The target is glutamate formimidoyltransferase, or possibly one domain of it: MPLVAYNVNLSTNNLQIATDIAKKVRYISGGFRFVKALGIELEDRGIVQVSMNLTDYSKTSIYRVFETIKMEAERYGVQVVGSEIVGLVPLKAIVDTADYYLRLENFSIDQVLETRI

The starting binder is a nanobody, numbered sequentially along its chain: QVQLVESGGGLVRPGGSLRLSCAASGSTFGILFMGWYRQAPGKQRELVARINNSGSTKYADSVKGRFTISRDNAKNAVYLQMNSLKPEDTAVYYCNAYDPFDDDKDYWGQGTQVTVSS

Backbone model:
Amino acid sequence: MPLVAYNVNLSTNNLQIATDIAKKVRYISGGFRFVKALGIELEDRGIVQVSMNLTDYSKTSIYRVFETIKMEAERYGVQVVGSEIVGLVPLKAIVDTADYYLRLENFSIDQVLETRI
Amino acid sequence: QVQLVESGGGLVRPGGSLRLSCAASGSTFGILFMGWYRQAPGKQRELVARINNSGSTKYADSVKGRFTISRDNAKNAVYLQMNSLKPEDTAVYYCNAYDPFDDDKDYWGQGTQVTVSS
């Protein structure tokens, strides 16, 4: 199963907040089964980040982890200021995210034009 | 397991420039935290520059403004652009990779010699 490296940037410089949120989403602290996570300082940007490896994106989707981090950040008065996928990502991981946010009905990856050419 | 191979070292006059390269293999490069360290004879290995997987950088005070670390995830490479070189920059430069998600293990290259001499 391809690994998805996914980072979420927060509107604070308080590393403890990123670390606390990482504990909410990572498996070893009671979060999602297929997530490893830690808090990181981005010193040259003056903010903190939740840095993650999603070890099975088909079972723990990017959007679920993103929405959980966003929800947890709100309790600290902290906003998600951005996120990033590090390196390559499976097409299906992206398609599942679009499917979710667009609330598509009966959608299949076979409808993505590039899968047919 | 990650293997790192440095290149680009050499002899240069004070005020000159060199660009070090580090090629990585054996792992997903894009998730690694990368860095350059150096060790002069009789001294301990010291951090020169680090770059995490978001591209955020940190530099030793002695090299700020003169050295720039960068990475190219498509080529699995990390670089150190060294400008305004001084004799005190003379050292063996080592590439380092760190994966905090895999038991926090460090990986090191064999090193490349940089000599700054008039």

None of these binders has been made or tested, so every structure and every effect on binding is a prediction.

## Aspartate at 105

The starting design is the first baseline, the best design so far against which a mutant is judged. Its Lys105, in CDR3, has no lasting contact with the target. What does reversing the charge do, with aspartate in place of Lys105?

The modelled interaction stays about the same, and the baseline stands. Asp105 also makes no lasting contact, which probably explains why the charge matters so little.

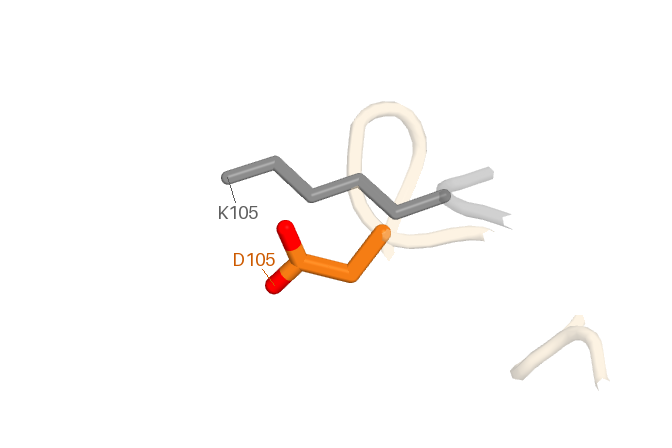
Aspartate in place of Lys105, with no target residue near enough to draw; close-ups show old side chains in gray, new ones in orange and target residues in blue. Dashes in these pictures mark polar contacts in a single prediction; the description keeps to bonds found in a majority of the models.

## Threonine at 100

Pro100, also in CDR3, rests against the target's Leu38. Can threonine in place of Pro100 do the same job?

The modelled interaction gets weaker, so proline stays. The mutant has no reliable placement on the target. Proline offers a nonpolar ring and restricts the backbone, and threonine may give up both the fit against leucine and the shape of the loop.

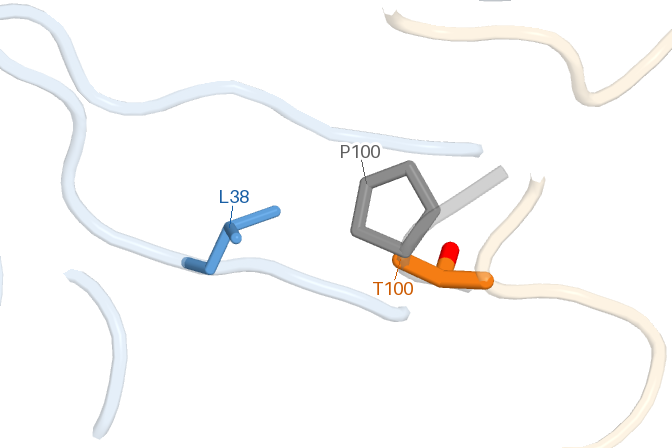
Threonine in place of Pro100, overlaid on the earlier pose beside the target's Leu38.

## Tyrosine at 29

In CDR1, Phe29 forms no stable contact with the target. Does one added hydroxyl matter, with tyrosine in place of Phe29?

It does: the modelled interaction gets stronger, and this mutant becomes the baseline. Tyr29 lies against the target's Gly87 and Leu88. The binder's Gly30 gains a backbone hydrogen bond to the target's Asn53, and the binder's Leu32 takes over from Phe33 against the target's Ile40. The gain may come from the whole loop settling differently.

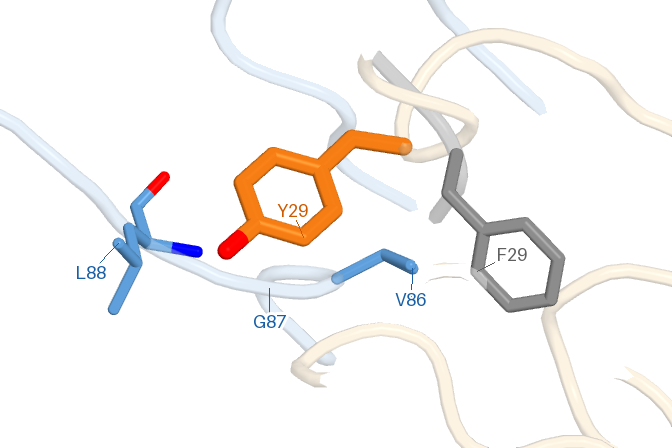
Tyrosine in place of Phe29 near the target's Val86, Gly87 and Leu88, with the old binder overlaid on the new pose.

## Aspartate at 54

Ser54, in CDR2, hydrogen-bonds to the target's Asn7, Gln49 and Glu84. How does this polar site take aspartate in place of Ser54?

The modelled interaction becomes much weaker, and the edit is dropped. No dependable pose emerges. Aspartate is larger than serine, cannot ordinarily donate a hydrogen bond, and would bring a negative charge close to the target's Glu84, all plausible reasons for a poor fit.

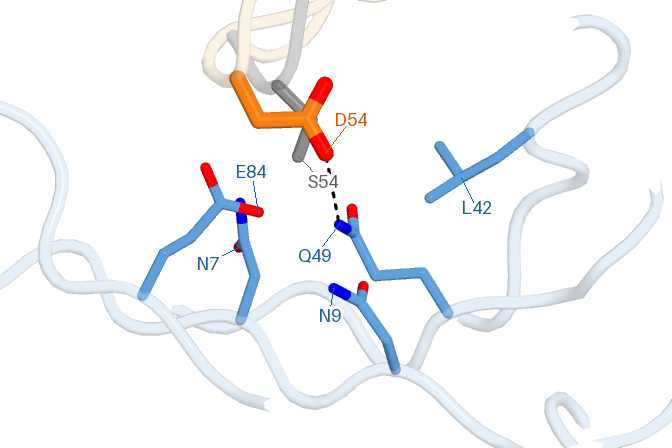
Aspartate in place of Ser54, with the target's Asn7, Asn9, Leu42, Gln49 and Glu84.

## Tryptophan at 53

The binder's Asn53, in CDR2, hydrogen-bonds to the target's Asn7 and leans on its Val86. What follows from tryptophan in place of Asn53?

A far weaker modelled interaction follows, so asparagine remains. The mutant's position on the target is uncertain. The large indole ring probably cannot fit where the small amide sits or reproduce its hydrogen bond.

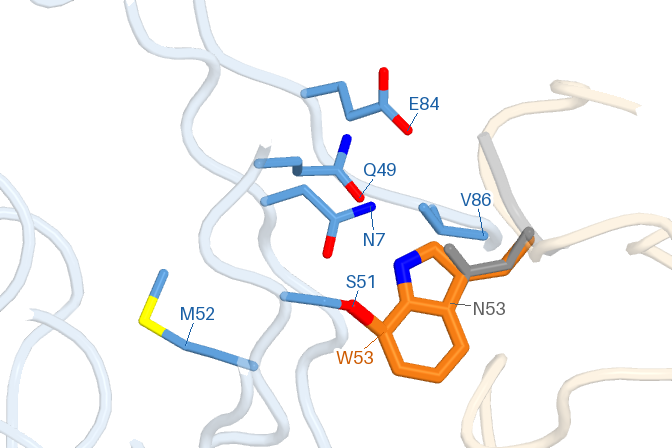
Tryptophan in place of the binder's Asn53, with the target's Asn7, Gln49, Ser51, Met52, Glu84 and Val86.

## Glycine at 29, methionine at 54

Tyr29 covers the target's Gly87 and Leu88, while Ser54 bonds to its Asn7, Gln49 and Glu84. What happens with glycine in place of Tyr29 and methionine in place of Ser54?

The modelled interaction weakens sharply, and neither edit is kept. Gly29 loses hold of the target, and Gly30 loses its backbone bond. Met54 touches the target's Glu84 and Val86 but makes none of serine's hydrogen bonds. Either edit could be costly, and their shares cannot be separated.

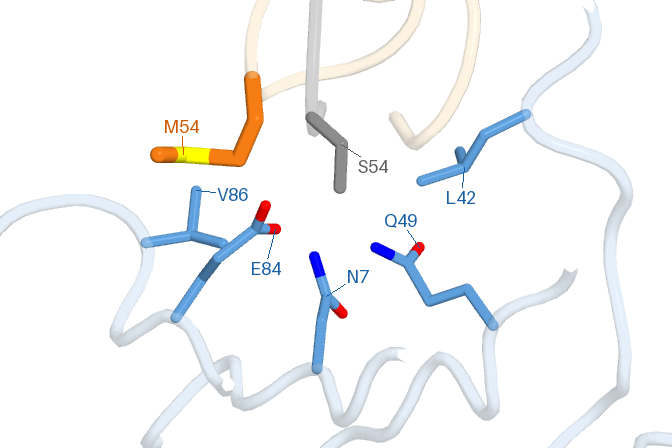
Methionine in place of Ser54, with the target's Asn7, Leu42, Gln49, Glu84 and Val86.

## Leucine at 30

Gly30, in CDR1, reaches the target's Asn53 through a backbone hydrogen bond. Is there room for leucine in place of Gly30?

Apparently so, as the modelled interaction is little changed, though the baseline keeps glycine. Leu30 meets the target's Val86, while the backbone bond and the contact of the binder's Leu32 with the target's Ile40 disappear. The gain and losses may roughly cancel.

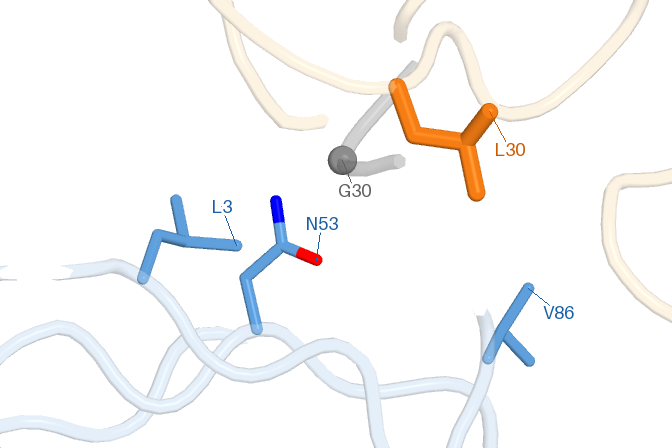
Leucine in place of Gly30, with the target's Leu3, Asn53 and Val86.

## Serine at 30

What about a smaller, polar side chain at that same backbone bond, with serine in place of Gly30?

The modelled interaction holds about level, and glycine again stays. Ser30 preserves the bond to the target's Asn53 and adds a contact with its Leu3. This position seems tolerant, and an extra contact does not necessarily bring a benefit.

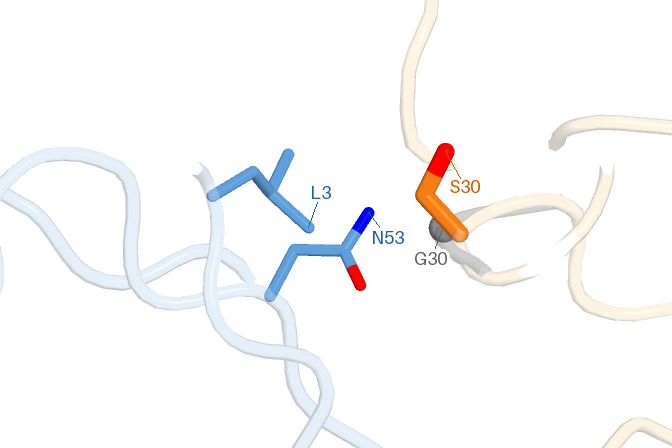
Serine in place of Gly30, with the target's Leu3 and Asn53.

## Threonine at 32, asparagine at 101

Leu32, in CDR1, touches the target's Ile40. Phe101, in CDR3, lies across the target's Lys36, Ala37, Leu38, Ser51, Met52 and Asn53, and its backbone hydrogen-bonds to Lys36. How does the binder fare with threonine in place of Leu32 and asparagine in place of Phe101?

The modelled interaction is much weaker, and the pair is discarded. No trustworthy pose is found. Both edits replace hydrophobic side chains with smaller polar ones, likely sacrificing packing, but this mutant cannot show which matters more.

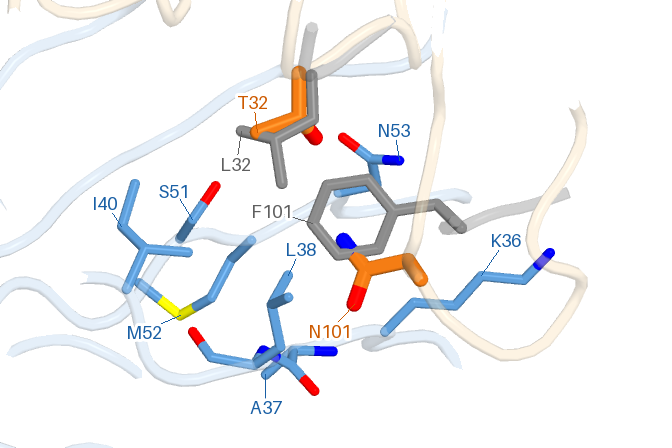
Threonine in place of Leu32 and asparagine in place of Phe101, with the target's Lys36, Ala37, Leu38, Ile40, Ser51, Met52 and Asn53.

## Histidine at 56, leucine at 101

Ser56, in CDR2, sits against the target's Leu42, and Phe101 covers the strand patch around the target's Leu38 and Met52. What comes of histidine in place of Ser56 together with leucine in place of Phe101?

The modelled interaction loses a great deal of strength, leaving the baseline as it is. The mutant has no convincing placement. Leucine is hydrophobic but lacks a broad, flat ring, and histidine may crowd its site; either or both could be responsible.

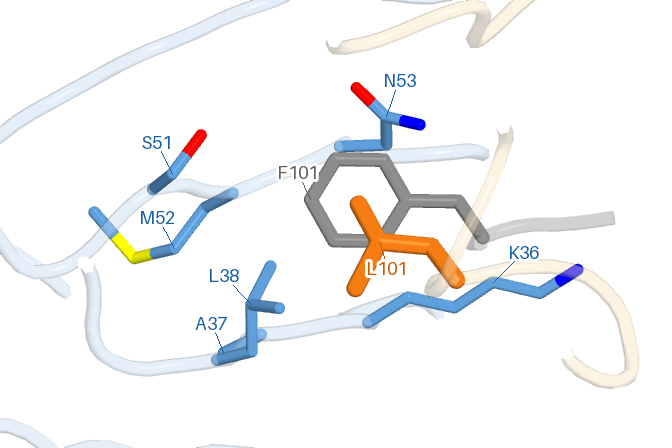
Leucine in place of Phe101, with the target's Lys36, Ala37, Leu38, Ser51, Met52 and Asn53.

## Threonine at 54

Threonine has serine's hydroxyl plus a methyl group. With threonine in place of Ser54, what becomes of the bonds to the target's Asn7, Gln49 and Glu84?

The modelled interaction gets weaker, so serine is retained. Thr54 keeps only the bond to Glu84, and presses against that residue and the target's Val86. The binder's Phe33 regains the target's Ile40, but Gly30 loses its backbone bond. The methyl probably keeps the hydroxyl from reaching all its partners.

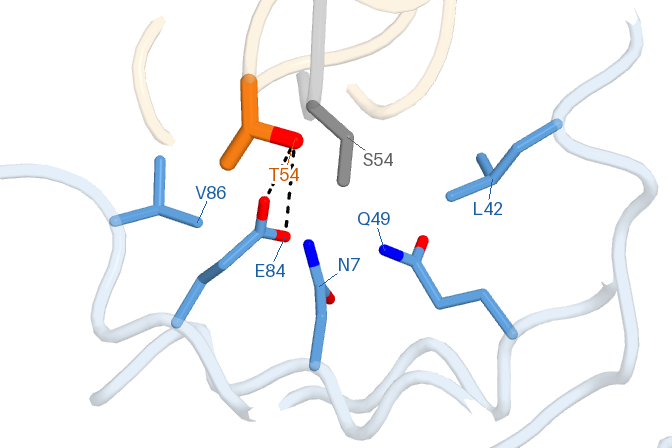
Threonine in place of Ser54, with the target's Asn7, Leu42, Gln49, Glu84 and Val86.

## Isoleucine at 58

Lys58, in CDR2, only grazes the target's Glu43. Does removing the positive charge matter, with isoleucine in place of Lys58?

The modelled interaction is essentially unchanged, and the edit is not carried forward. Ile58 rests against Glu43, suggesting that a nonpolar side chain can serve about as well as a charged one in this baseline.

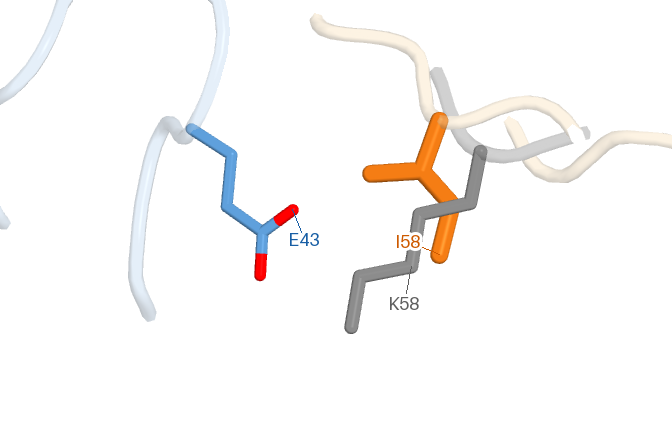
Isoleucine in place of Lys58, with the target's Glu43.

## Asparagine at 101

Phe101 spans the target's strands at Lys36 to Leu38 and Ser51 to Asn53. What does asparagine in place of Phe101 do when Leu32 is left alone?

The modelled interaction gets far weaker, and phenylalanine stays. The mutant cannot be placed with any certainty. This edit is thus enough for a large loss without threonine at 32, most likely because a small amide cannot cover the surface that the ring does.

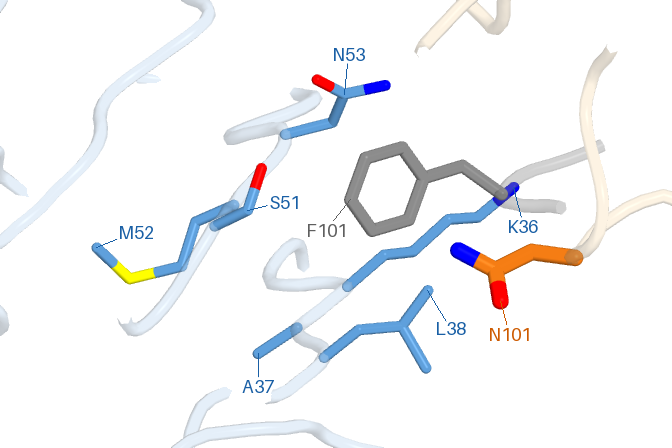
Asparagine in place of Phe101, overlaid on the earlier pose with the target's Lys36, Ala37, Leu38, Ser51, Met52 and Asn53.

## Glycine at 58

Lys58 makes only a glancing contact with the target's Glu43. Can the side chain go entirely, with glycine in place of Lys58?

The modelled interaction weakens greatly, so lysine remains. Gly58 has no lasting target contact, and Gly30 loses its backbone bond. These changes hardly explain so large an effect. Since isoleucine is tolerated, glycine's flexibility may be unsettling CDR2.

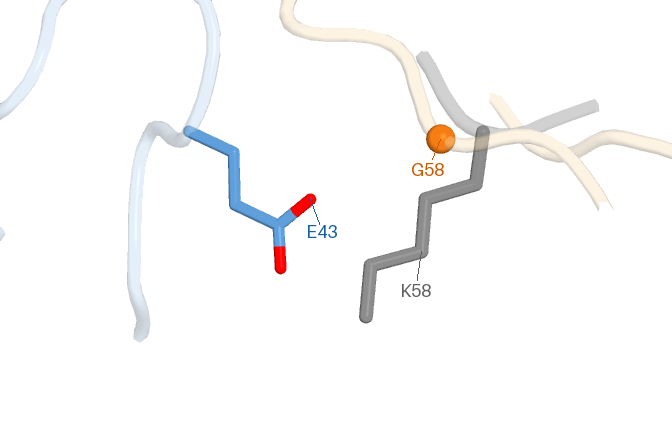
Glycine in place of Lys58, with the target's Glu43.

## Isoleucine at 54

Ser54 still bonds to the target's Asn7, Gln49 and Glu84. How does a branched hydrocarbon do there, with isoleucine in place of Ser54?

The result is a much weaker modelled interaction, and the edit is set aside. No reliable pose is obtained. Isoleucine adds bulk and has no hydroxyl, and the substitutions here together suggest that the site needs both small size and a hydrogen-bonding group.

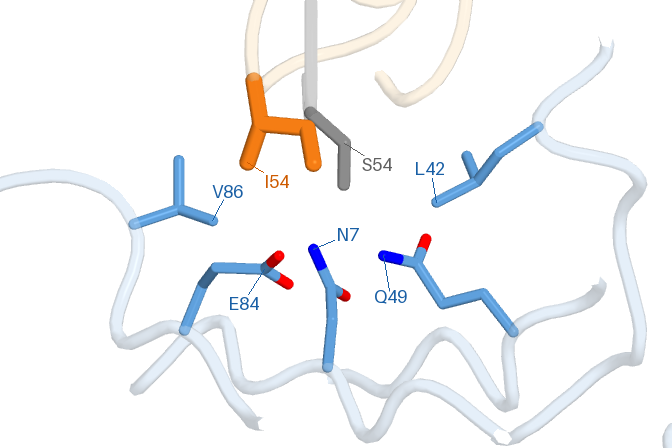
Isoleucine in place of Ser54, with the target's Asn7, Leu42, Gln49, Glu84 and Val86.

## Serine at 57

In the current baseline, Thr57 of CDR2 just brushes the target's Asp44. What does trimming a methyl group do, with serine in place of Thr57?

The modelled interaction gets stronger, making this mutant the new baseline. Ser57 itself only skims the target's Glu43, but the neighboring Ser56 gains a hydrogen bond to the backbone of Glu43. The smaller residue may let the loop settle more snugly.

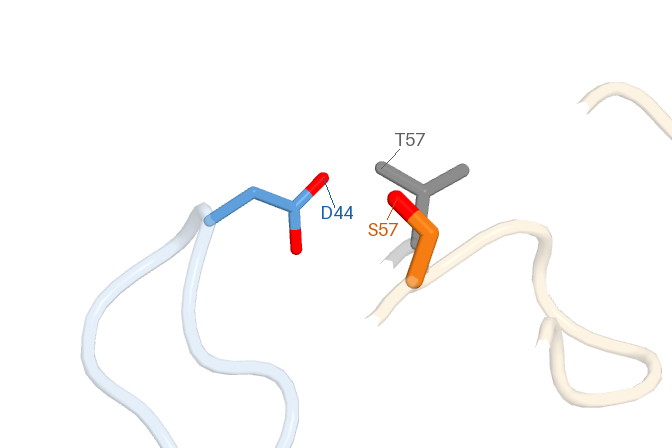
Serine in place of Thr57, with the target's Asp44.

## Leucine at 29

Tyr29 now hydrogen-bonds to the backbone of the target's Leu3 and lies against its Leu3, Ala5, Val86 and Gly87. Can leucine in place of Tyr29 fill that role?

The modelled interaction becomes weaker, so tyrosine is kept. Leu29 makes no stable contact, Gly30 loses its backbone bond, and Leu32 leaves the target's Ile40. The binder's Ile31 and Phe33 pick up the target's Val86 and Ile40, respectively. Phenylalanine also fails to hold this surface, so tyrosine's ring and hydroxyl together seem to matter.

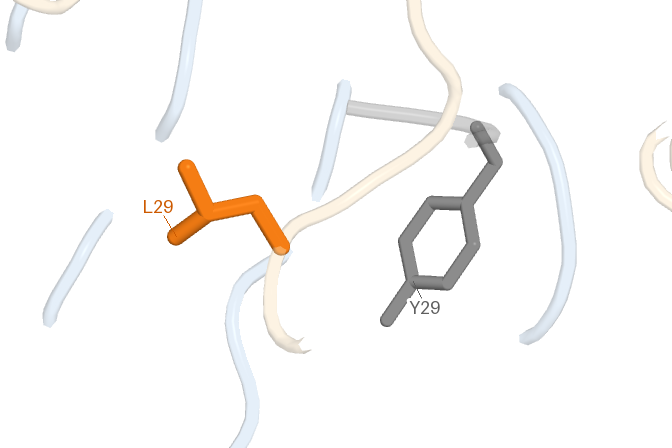
Leucine in place of Tyr29, with the old binder overlaid on the new pose and no target residue near enough to draw.

## Tryptophan at 32

Leu32 rests on the target's Ile40. What does a larger hydrophobic surface bring, with tryptophan in place of Leu32?

The modelled interaction gets much weaker, and the baseline stands. Trp32 covers the target's Lys36 to Leu38 and Ser51 to Asn53, the very patch Phe101 uses, while Phe101 gains a contact with the target's Arg26. Tyr29 loses the target's Ala5 and Val86, and Ser56 loses its bond to the target's Glu43. The two aromatic side chains probably compete for one site.

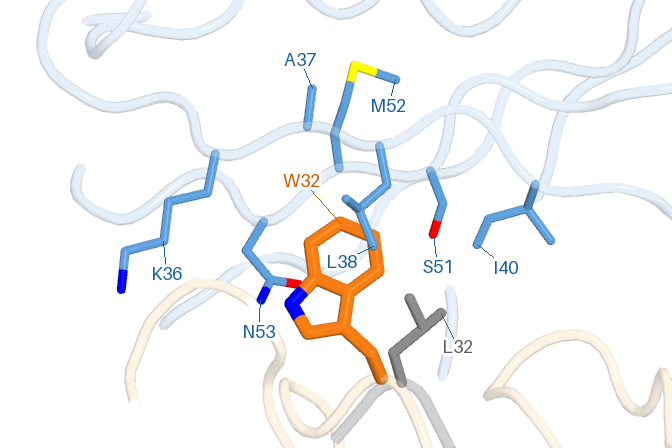
Tryptophan in place of Leu32, with the target's Lys36, Ala37, Leu38, Ile40, Ser51, Met52 and Asn53.

## Isoleucine at 32, threonine at 52

Leu32 in CDR1 and Asn52 in CDR2 both touch the target's Ile40. What happens with isoleucine in place of Leu32 and threonine in place of Asn52?

The modelled interaction strengthens, and both edits enter the baseline. Ile32 lies against the target's Leu38 and Ser51, while Thr52 stays on Ile40. Ser57 gains a backbone hydrogen bond to the target's Asp44, and Tyr29 trades the target's Leu3 and Ala5 for Leu88. The two branched side chains may share the strand surface better, though neither can be credited alone.

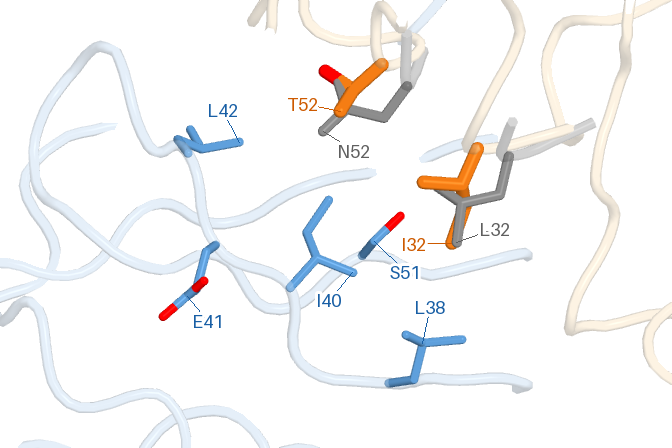
Isoleucine in place of Leu32 and threonine in place of Asn52, with the target's Leu38, Ile40, Glu41, Leu42 and Ser51.

## What the predictions favor

The best design carries Tyr29, Ile32, Thr52 and Ser57. Its modelled interaction is far stronger than that of the starting nanobody, and its interface is predicted with confidence.

Its sequence is: QVQLVESGGGLVRPGGSLRLSCAASGSTYGIIFMGWYRQAPGKQRELVARITNSGSSKYADSVKGRFTISRDNAKNAVYLQMNSLKPEDTAVYYCNAYDPFDDDKDYWGQGTQVTVSS

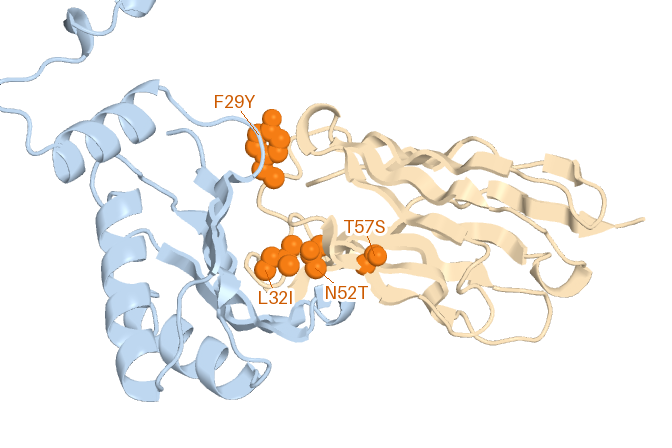
The final complex, with the target in pale blue, the binder in pale orange and side chains that differ from the start as orange spheres.

The predictions favor a binder that covers the target's strands with well-fitted nonpolar side chains. Phe101 supplies an aromatic ring across the target's Lys36 to Leu38 and Ser51 to Asn53, with Pro100 beside it on Leu38. Tyr29 supplies another against the target's Val86 to Leu88, and the framework's Asn73 also touches Val86. Modestly sized Ile32 and Thr52 cover the target's Leu38, Ser51 and Ile40.

In CDR2, the predictions favor small polar residues. The binder's Asn53 bonds to the target's Asn7, and Ser54 to its Asn7, Gln49 and Glu84. Ser56 and the backbone of Ser57 bond to the target's Asp44. Lys58 forms a salt bridge with the target's Glu43 in the final design, although isoleucine does about as well in an earlier baseline.

Binder positions 30 and 105 appear tolerant of the changes tried. The predictions argue against enlarging Ser54 even by a methyl, putting tryptophan at 32 or 53, placing glycine at 58, or giving up the rings of Tyr29, Pro100 and Phe101.